The target is a MIP18 family-like domain-containing protein from Thermoanaerobacter, possibly a single domain of it: MESEEFLDFAPIKFVGIDDKEEQNRIIDVLMSVVDPEIGIDIINLGLVYEIHKEDNKLYIIMTLTALGCPLADVLSNEVKNEVLSIGDYSEVEVKIVYSPPWDHDRLSSFARMELGL

The starting design is a minibinder of 92 residues: SDSEELIAFRFMLLMQKRNPEMMKSLLRHAGIDEDEAKKIIRKMNDQNAGKMSEKEKREFRDEMVEFLKKNKDKLFKGYKELMEDYERKKRQ

The site combines hydrophobic side chains, including the target's Phe6, Leu7, Phe9, Met31, Phe110 and Met113, with its acidic Glu21, Asp28 and Glu114. The binder meets it mainly through two helices. Helix 1 reaches from target Glu21 to Glu114, while helix 4 runs from target Phe6 to the chain's last residue, Leu117. Every structure and outcome here is a computer prediction rather than a measurement. Each design makes one edit to the current lead, the best sequence up to that point.

## Design 1: Leu75 to Tyr

Leu75, in binder helix 4, has no steady contact with the target. With tyrosine in its place, computed binding is essentially unchanged, and the starting design remains the current lead. The new ring rests against target Phe6, but binder Tyr79 loses its contact with that residue, so gains and losses may cancel.

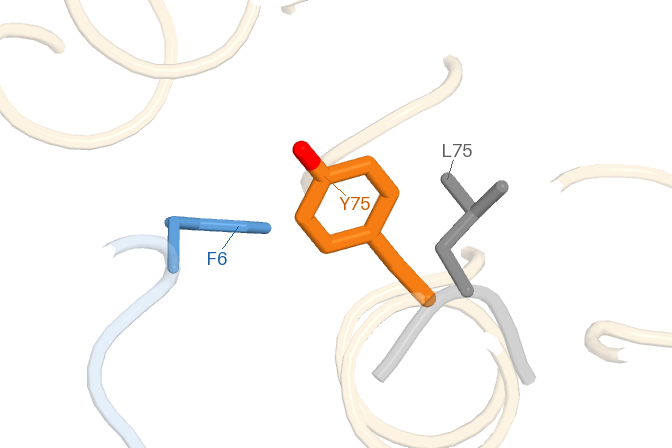
Leu75 to Tyr beside target Phe6, with the old side chain in gray, the new one in orange and the target's residues in blue. Dashes in these pictures mark polar contacts in a single prediction; the discussion ignores those that don't recur across predictions.

## Design 2: Arg18 to Lys

Arg18 in binder helix 1 forms a salt bridge with target Glu114, lies against Ile40 and hydrogen bonds to the Gly39 backbone. The lysine version comes out ahead in the prediction and becomes the current lead. Lys18 keeps the positive charge but only brushes target Gly39, Phe110 and Glu114. A slimmer side chain may let the helix settle differently, though the contacts do not readily explain the gain.

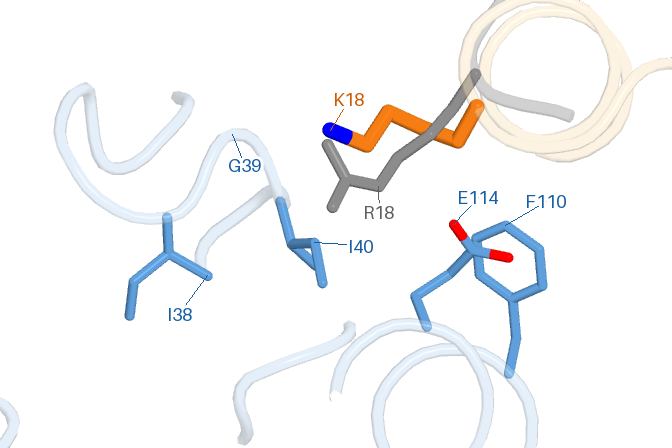
Arg18 to Lys, with target Ile38, Gly39, Ile40, Phe110 and Glu114.

## Design 3: Met83 to Gln

In binder helix 4, Met83 sits against target Ser109 and Met113. Glutamine is predicted to boost binding greatly, and the edit joins Lys18 in the current lead. Gln83 hydrogen bonds to target Ser109, while binder Ala8 and Phe11 gain contact with target Phe6, and binder Ile7 with target Leu7. The new bond need not be the cause: removing methionine may itself allow a better fit.

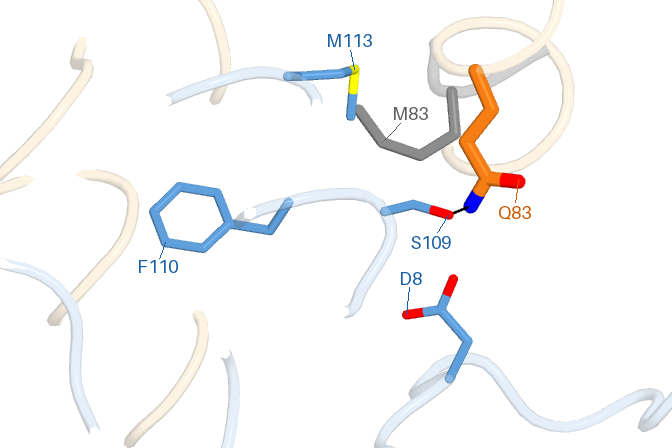
Met83 to Gln among target Asp8, Ser109, Phe110 and Met113.

## Design 4: Leu68 to Ile

Leu68, in binder helix 4, makes no lasting contact with the target. Isoleucine leaves the prediction about where it was and is not kept. It also stays clear of the target, and exchanging similar side chains away from the site probably matters little.

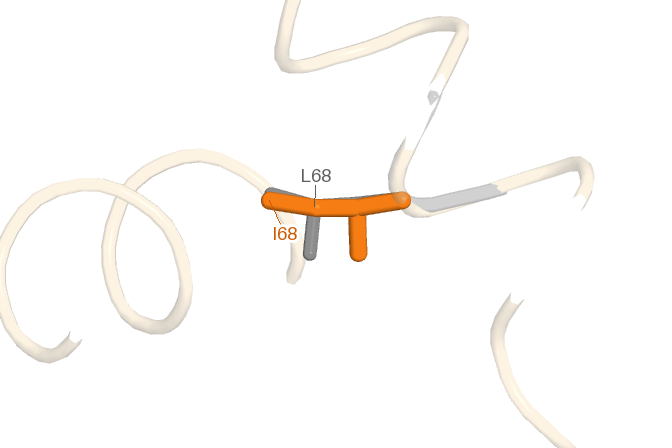
Leu68 to Ile, with no target residue near enough to be drawn.

## Design 5: Met15 to Leu

Met15 of binder helix 1 leans on the ring of target Phe110. With leucine, computed binding goes down sharply, so methionine stays. The variant cannot be placed on the target with confidence, which leaves its contacts unknown. One possibility is that flexible, unbranched methionine fits against the ring in a way that shorter, branched leucine cannot.

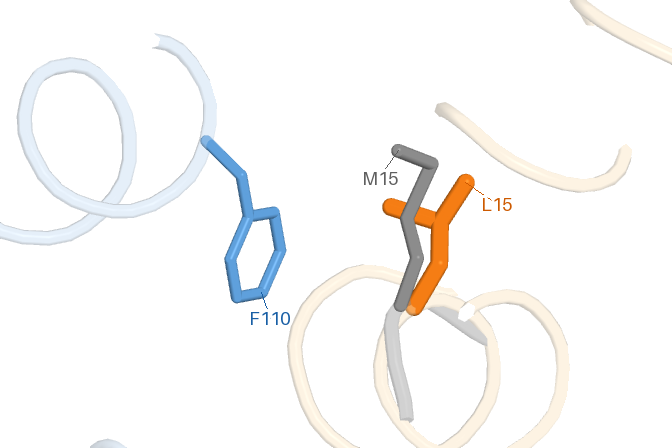
Met15 to Leu next to target Phe110.

## Design 6: Lys90 to Glu

Near the end of binder helix 4, Lys90 touches target Leu117 and hydrogen bonds to its backbone. Glutamate is predicted to destabilize the complex severely and is set aside. No reliable pose emerges. Since Leu117 ends the modelled target chain, a likely reason is that its terminal carboxylate welcomes a positive neighbour and repels a negative one.

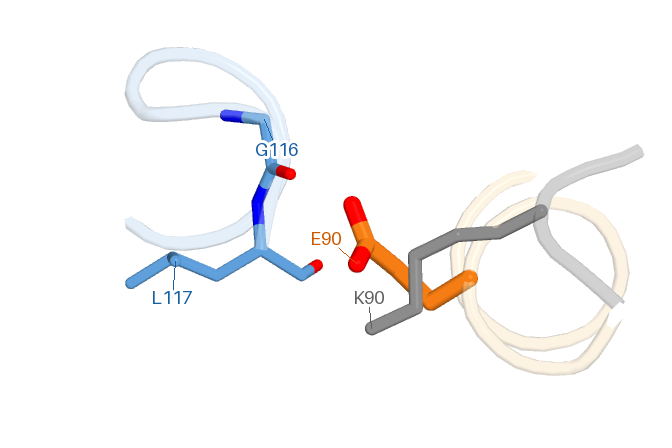
Lys90 to Glu, laid onto the earlier design's pose, with target Gly116 and Leu117.

## Design 7: Phe11 to Leu

Phe11 projects from binder helix 1 into a cluster formed by target Phe6, Leu7, Phe9, Met31 and Phe110. The leucine design comes out far behind in the prediction, and Phe11 is retained. How the variant would sit is uncertain. Leucine is still hydrophobic, but it probably lacks the reach and flat shape needed to span these residues.

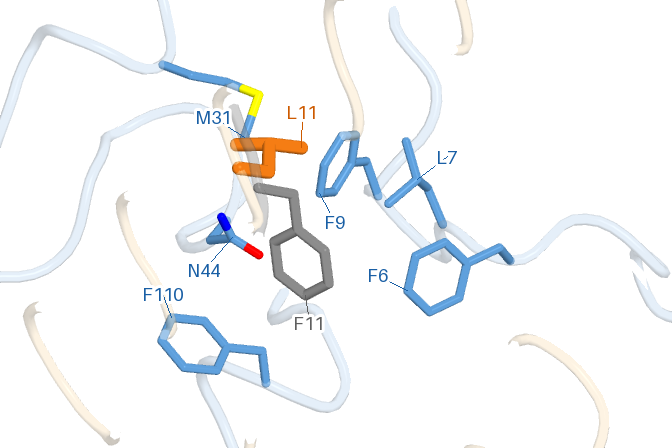
Phe11 to Leu, laid onto the earlier design's pose, amid target Phe6, Leu7, Phe9, Met31 and Phe110.

## Design 8: Ser3 to Thr

At the start of binder helix 1, Ser3 hydrogen bonds to target Glu21 and Asn24, and its backbone also bonds to Glu21. Threonine is predicted to diminish binding and is not adopted. Thr3 touches both target residues and keeps the bond to Asn24, but those to Glu21 disappear. Its extra methyl group may spoil the geometry they need.

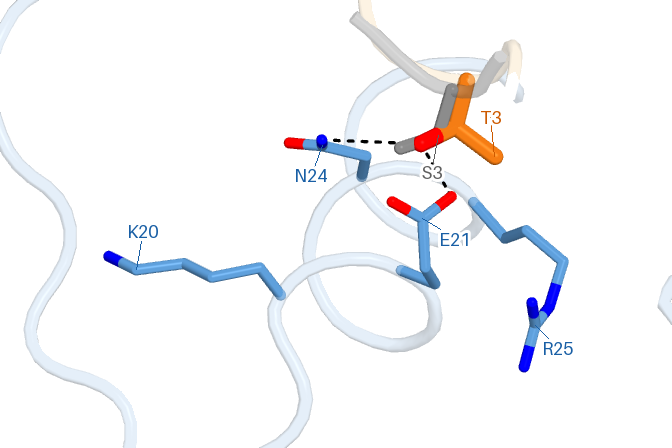
Ser3 to Thr, with target Lys20, Glu21, Asn24 and Arg25.

## Design 9: Leu82 to Gly

Leu82 in binder helix 4 only grazes target Met113. When it becomes glycine, computed binding drops steeply, and the current lead stands. The complex has no dependable modelled arrangement. So light a contact hardly accounts for the loss; more plausibly, flexible glycine weakens the helix that presents the neighbouring interface residues.

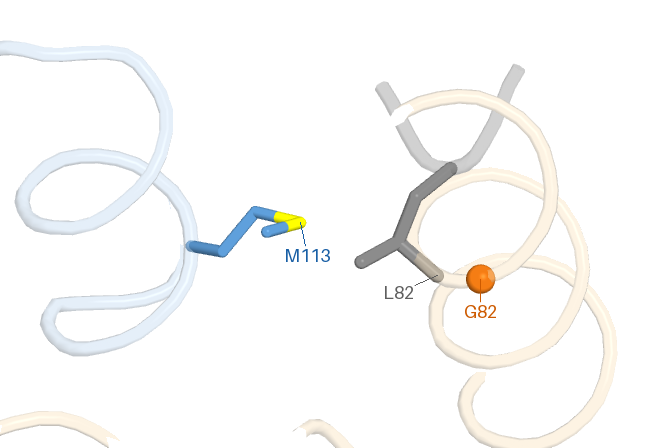
Leu82 to Gly near target Met113.

## Design 10: Tyr79 to Phe

Tyr79, in binder helix 4, contacts target Phe6 and Ser109 and hydrogen bonds to the Phe110 backbone. Phenylalanine removes only the hydroxyl. The modelled interface deteriorates badly, so tyrosine is kept. Phe79 lies against target Phe6, Ser109, Phe110 and Met113, but cannot make the bond. This suggests that the hydroxyl positions the helix in a way that hydrophobic contact cannot replace.

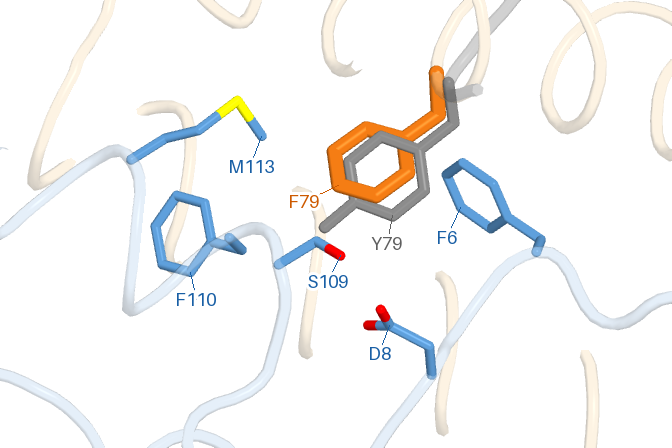
Tyr79 to Phe among target Phe6, Asp8, Ser109, Phe110 and Met113.

## Design 11: Asn19 to Phe

Asn19, in the loop after binder helix 1, hydrogen bonds to target Glu114. Phenylalanine puts the design far behind in the prediction and is dropped. The ring meets target Phe110, Met113 and Glu114, and binder Lys18 gains a salt bridge to that glutamate. However, the hydrogen bond is gone, binder Met15 leaves target Phe110, and binder Phe11 leaves target Phe9 and Met31. The added bulk appears to displace more useful packing.

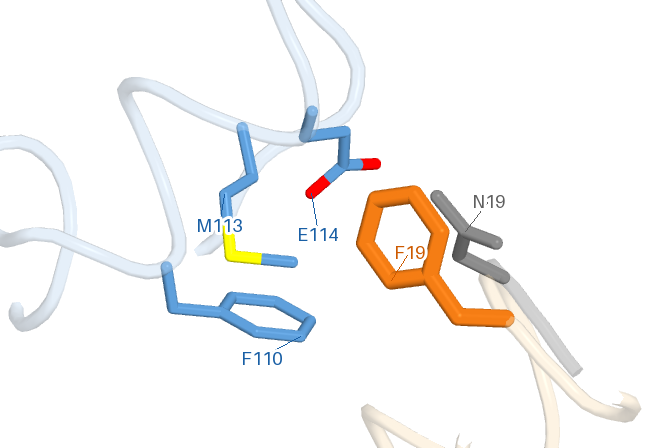
Asn19 to Phe beside target Phe110, Met113 and Glu114.

## Design 12: Gln83 to Ala

Binder Gln83 touches target Ser109 and hydrogen bonds to it. Trimming it to alanine makes no clear difference to computed binding, and the current lead keeps glutamine. Ala83 makes only faint contact with target Ser109 and Met113. The bond therefore looks dispensable, and the earlier gain may owe more to losing methionine, although a new bond from binder Tyr79 to target Asp8 could be compensating.

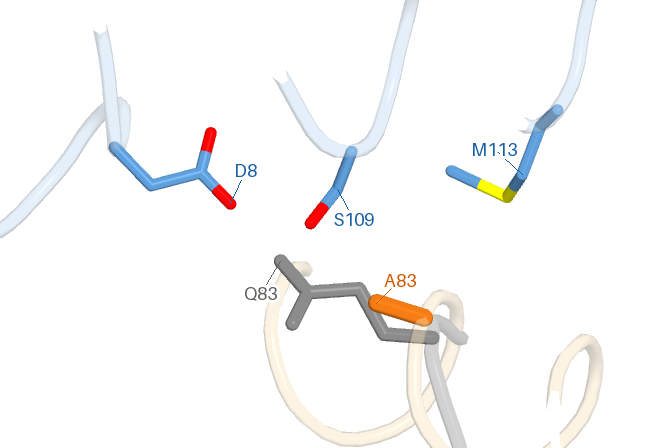
Gln83 to Ala, with target Asp8, Ser109 and Met113.

## Design 13: Leu14 to Gln

Leu14 in binder helix 1 rests against target Met31 and Asp41. With glutamine, the modelled interface improves, and this design becomes the current lead. Gln14 hydrogen bonds to the backbone of target Met31. Binder Leu82 and Gln83 pick up contact with target Met113, while binder Arg10 loses its bond to the backbone of target Asp28. An amide probably suits this partly polar spot better than a purely hydrophobic side chain.

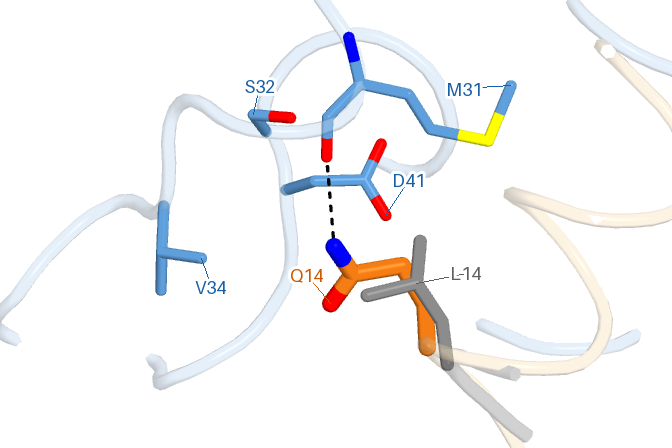
Leu14 to Gln near target Met31, Ser32, Val34 and Asp41.

## Design 14: Phe11 to Trp

In the current lead, Phe11 contacts target Phe6, Leu7, Phe9, Asn44 and Phe110. Computed binding goes down with tryptophan, which is not carried forward. Trp11 keeps the first three partners and reaches target Met31, but no longer meets Asn44 or Phe110. The larger ring system seems to preserve aromatic packing while fitting the cluster less well.

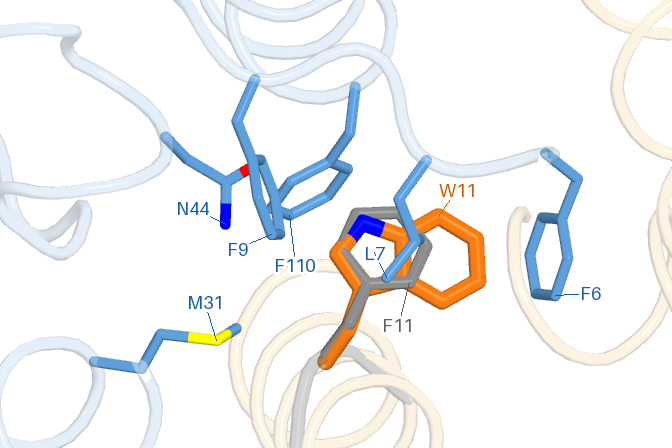
Phe11 to Trp amid target Phe6, Leu7, Phe9, Met31, Asn44 and Phe110.

## Design 15: Phe76 to Glu

Phe76 of binder helix 4 lies against target Glu5 and Phe6. The glutamate design is about level in the prediction, so the current lead is unchanged. Glu76 touches the same pair. That an acid is tolerated beside another acid suggests an exposed edge, where water can screen the charges.

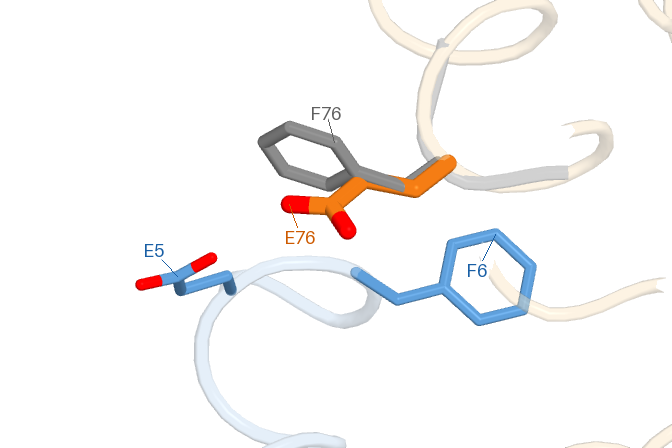
Phe76 to Glu beside target Glu5 and Phe6.

## Design 16: Phe11 to Val

This edit puts a small, branched side chain where binder Phe11 meets target Phe6, Leu7, Phe9, Asn44 and Phe110. It is predicted to diminish binding greatly, and phenylalanine stays. Of those partners, Val11 reaches only Phe9. New hydrogen bonds elsewhere, including one from binder Gln14 to target Asn44, apparently cannot make up for an underfilled hydrophobic cluster.

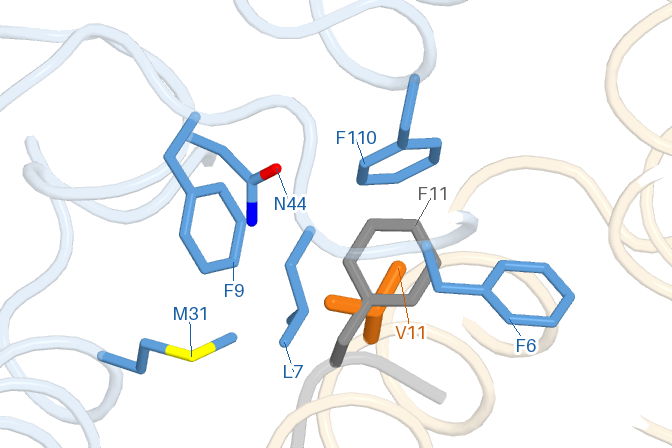
Phe11 to Val, with target Phe6, Leu7, Phe9, Met31, Asn44 and Phe110.

## Design 17: Ile7 to Pro

Ile7 in binder helix 1 nestles among target Leu7, Phe9, Asn24 and Ile27. Proline is predicted to destabilize the complex and is left out. Pro7 retains only target Asn24 and Ile27, and binder Ser3 loses its hold on Asn24. Proline is smaller and lacks a backbone amide hydrogen, so it probably both reduces packing and distorts the helix.

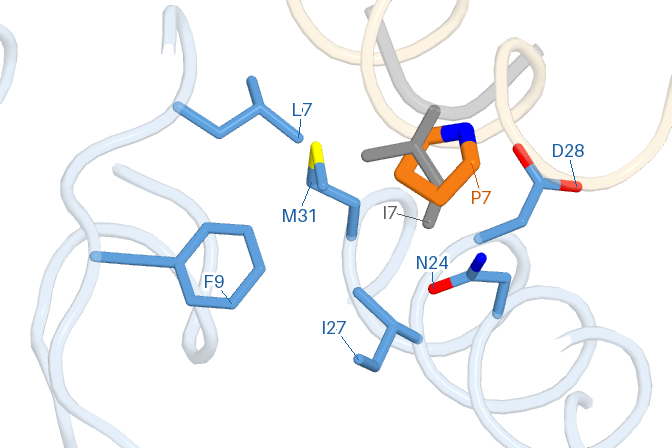
Ile7 to Pro among target Leu7, Phe9, Asn24, Ile27, Asp28 and Met31.

## Design 18: Phe76 to Ile

Isoleucine here replaces the ring of binder Phe76, which touches target Glu5 and Phe6. Computed binding holds about steady, and the edit is not taken up. Ile76 just skims target Ser3, Glu5 and Phe6. Together with the glutamate result, this implies that the ring contributes little.

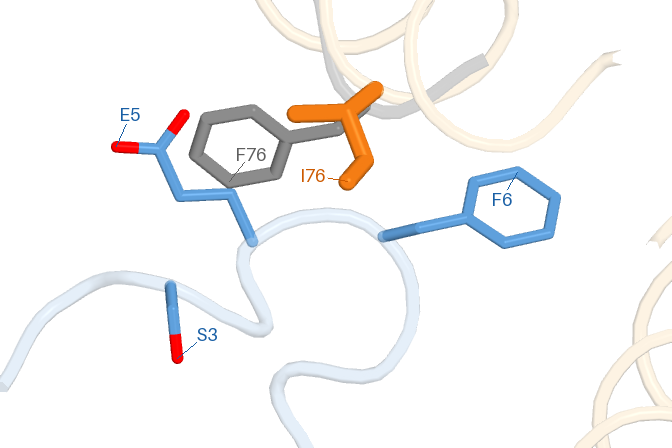
Phe76 to Ile near target Ser3, Glu5 and Phe6.

## The best design and what the target wants

The best of the series is design 13, which combines Leu14 to Gln, Arg18 to Lys and Met83 to Gln. It comes out far ahead of the starting design in the prediction, and its interface is modelled with confidence.

Its sequence is: SDSEELIAFRFMLQMQKKNPEMMKSLLRHAGIDEDEAKKIIRKMNDQNAGKMSEKEKREFRDEMVEFLKKNKDKLFKGYKELQEDYERKKRQ

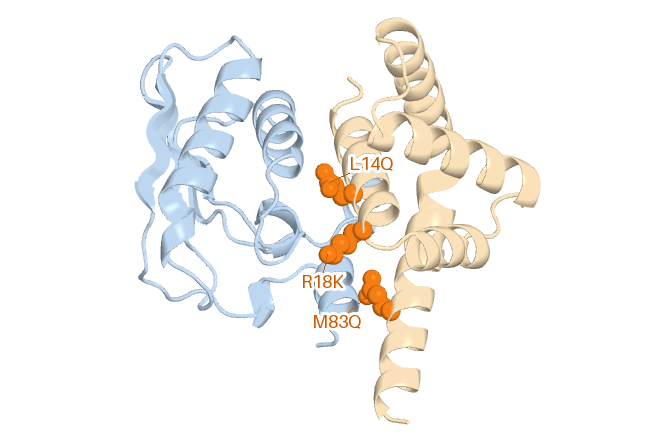
The whole final complex, with the target in pale blue, the binder in pale orange and the side chains that differ from the start as orange spheres.

The predictions favor a closely fitted hydrophobic centre. At binder position 11 they prefer phenylalanine, which spans target Phe6, Phe9 and Phe110; tryptophan does worse, and leucine and valine far worse. Nearby, they favor binder Met15 over leucine against target Phe110, and binder Ile7 over proline against target Leu7, Phe9 and Ile27.

Around that centre, they favor well-placed polar groups on the binder: Ser3 for target Glu21 and Asn24, Gln14 for the backbone of target Met31, Asn19 for target Glu114, the Tyr79 hydroxyl for the backbone of target Phe110, and Lys90 for target Leu117. Lysine is preferred to arginine at binder position 18. At position 83, glutamine is much preferred to methionine, and alanine serves about as well as glutamine.

Binder positions 68, 75 and 76 tolerate the substitutions tried. The predictions argue against bulk at position 19, a negative charge at position 90, and helix-breaking residues in the two main binding helices, even at a position such as 82 that has little contact with the target.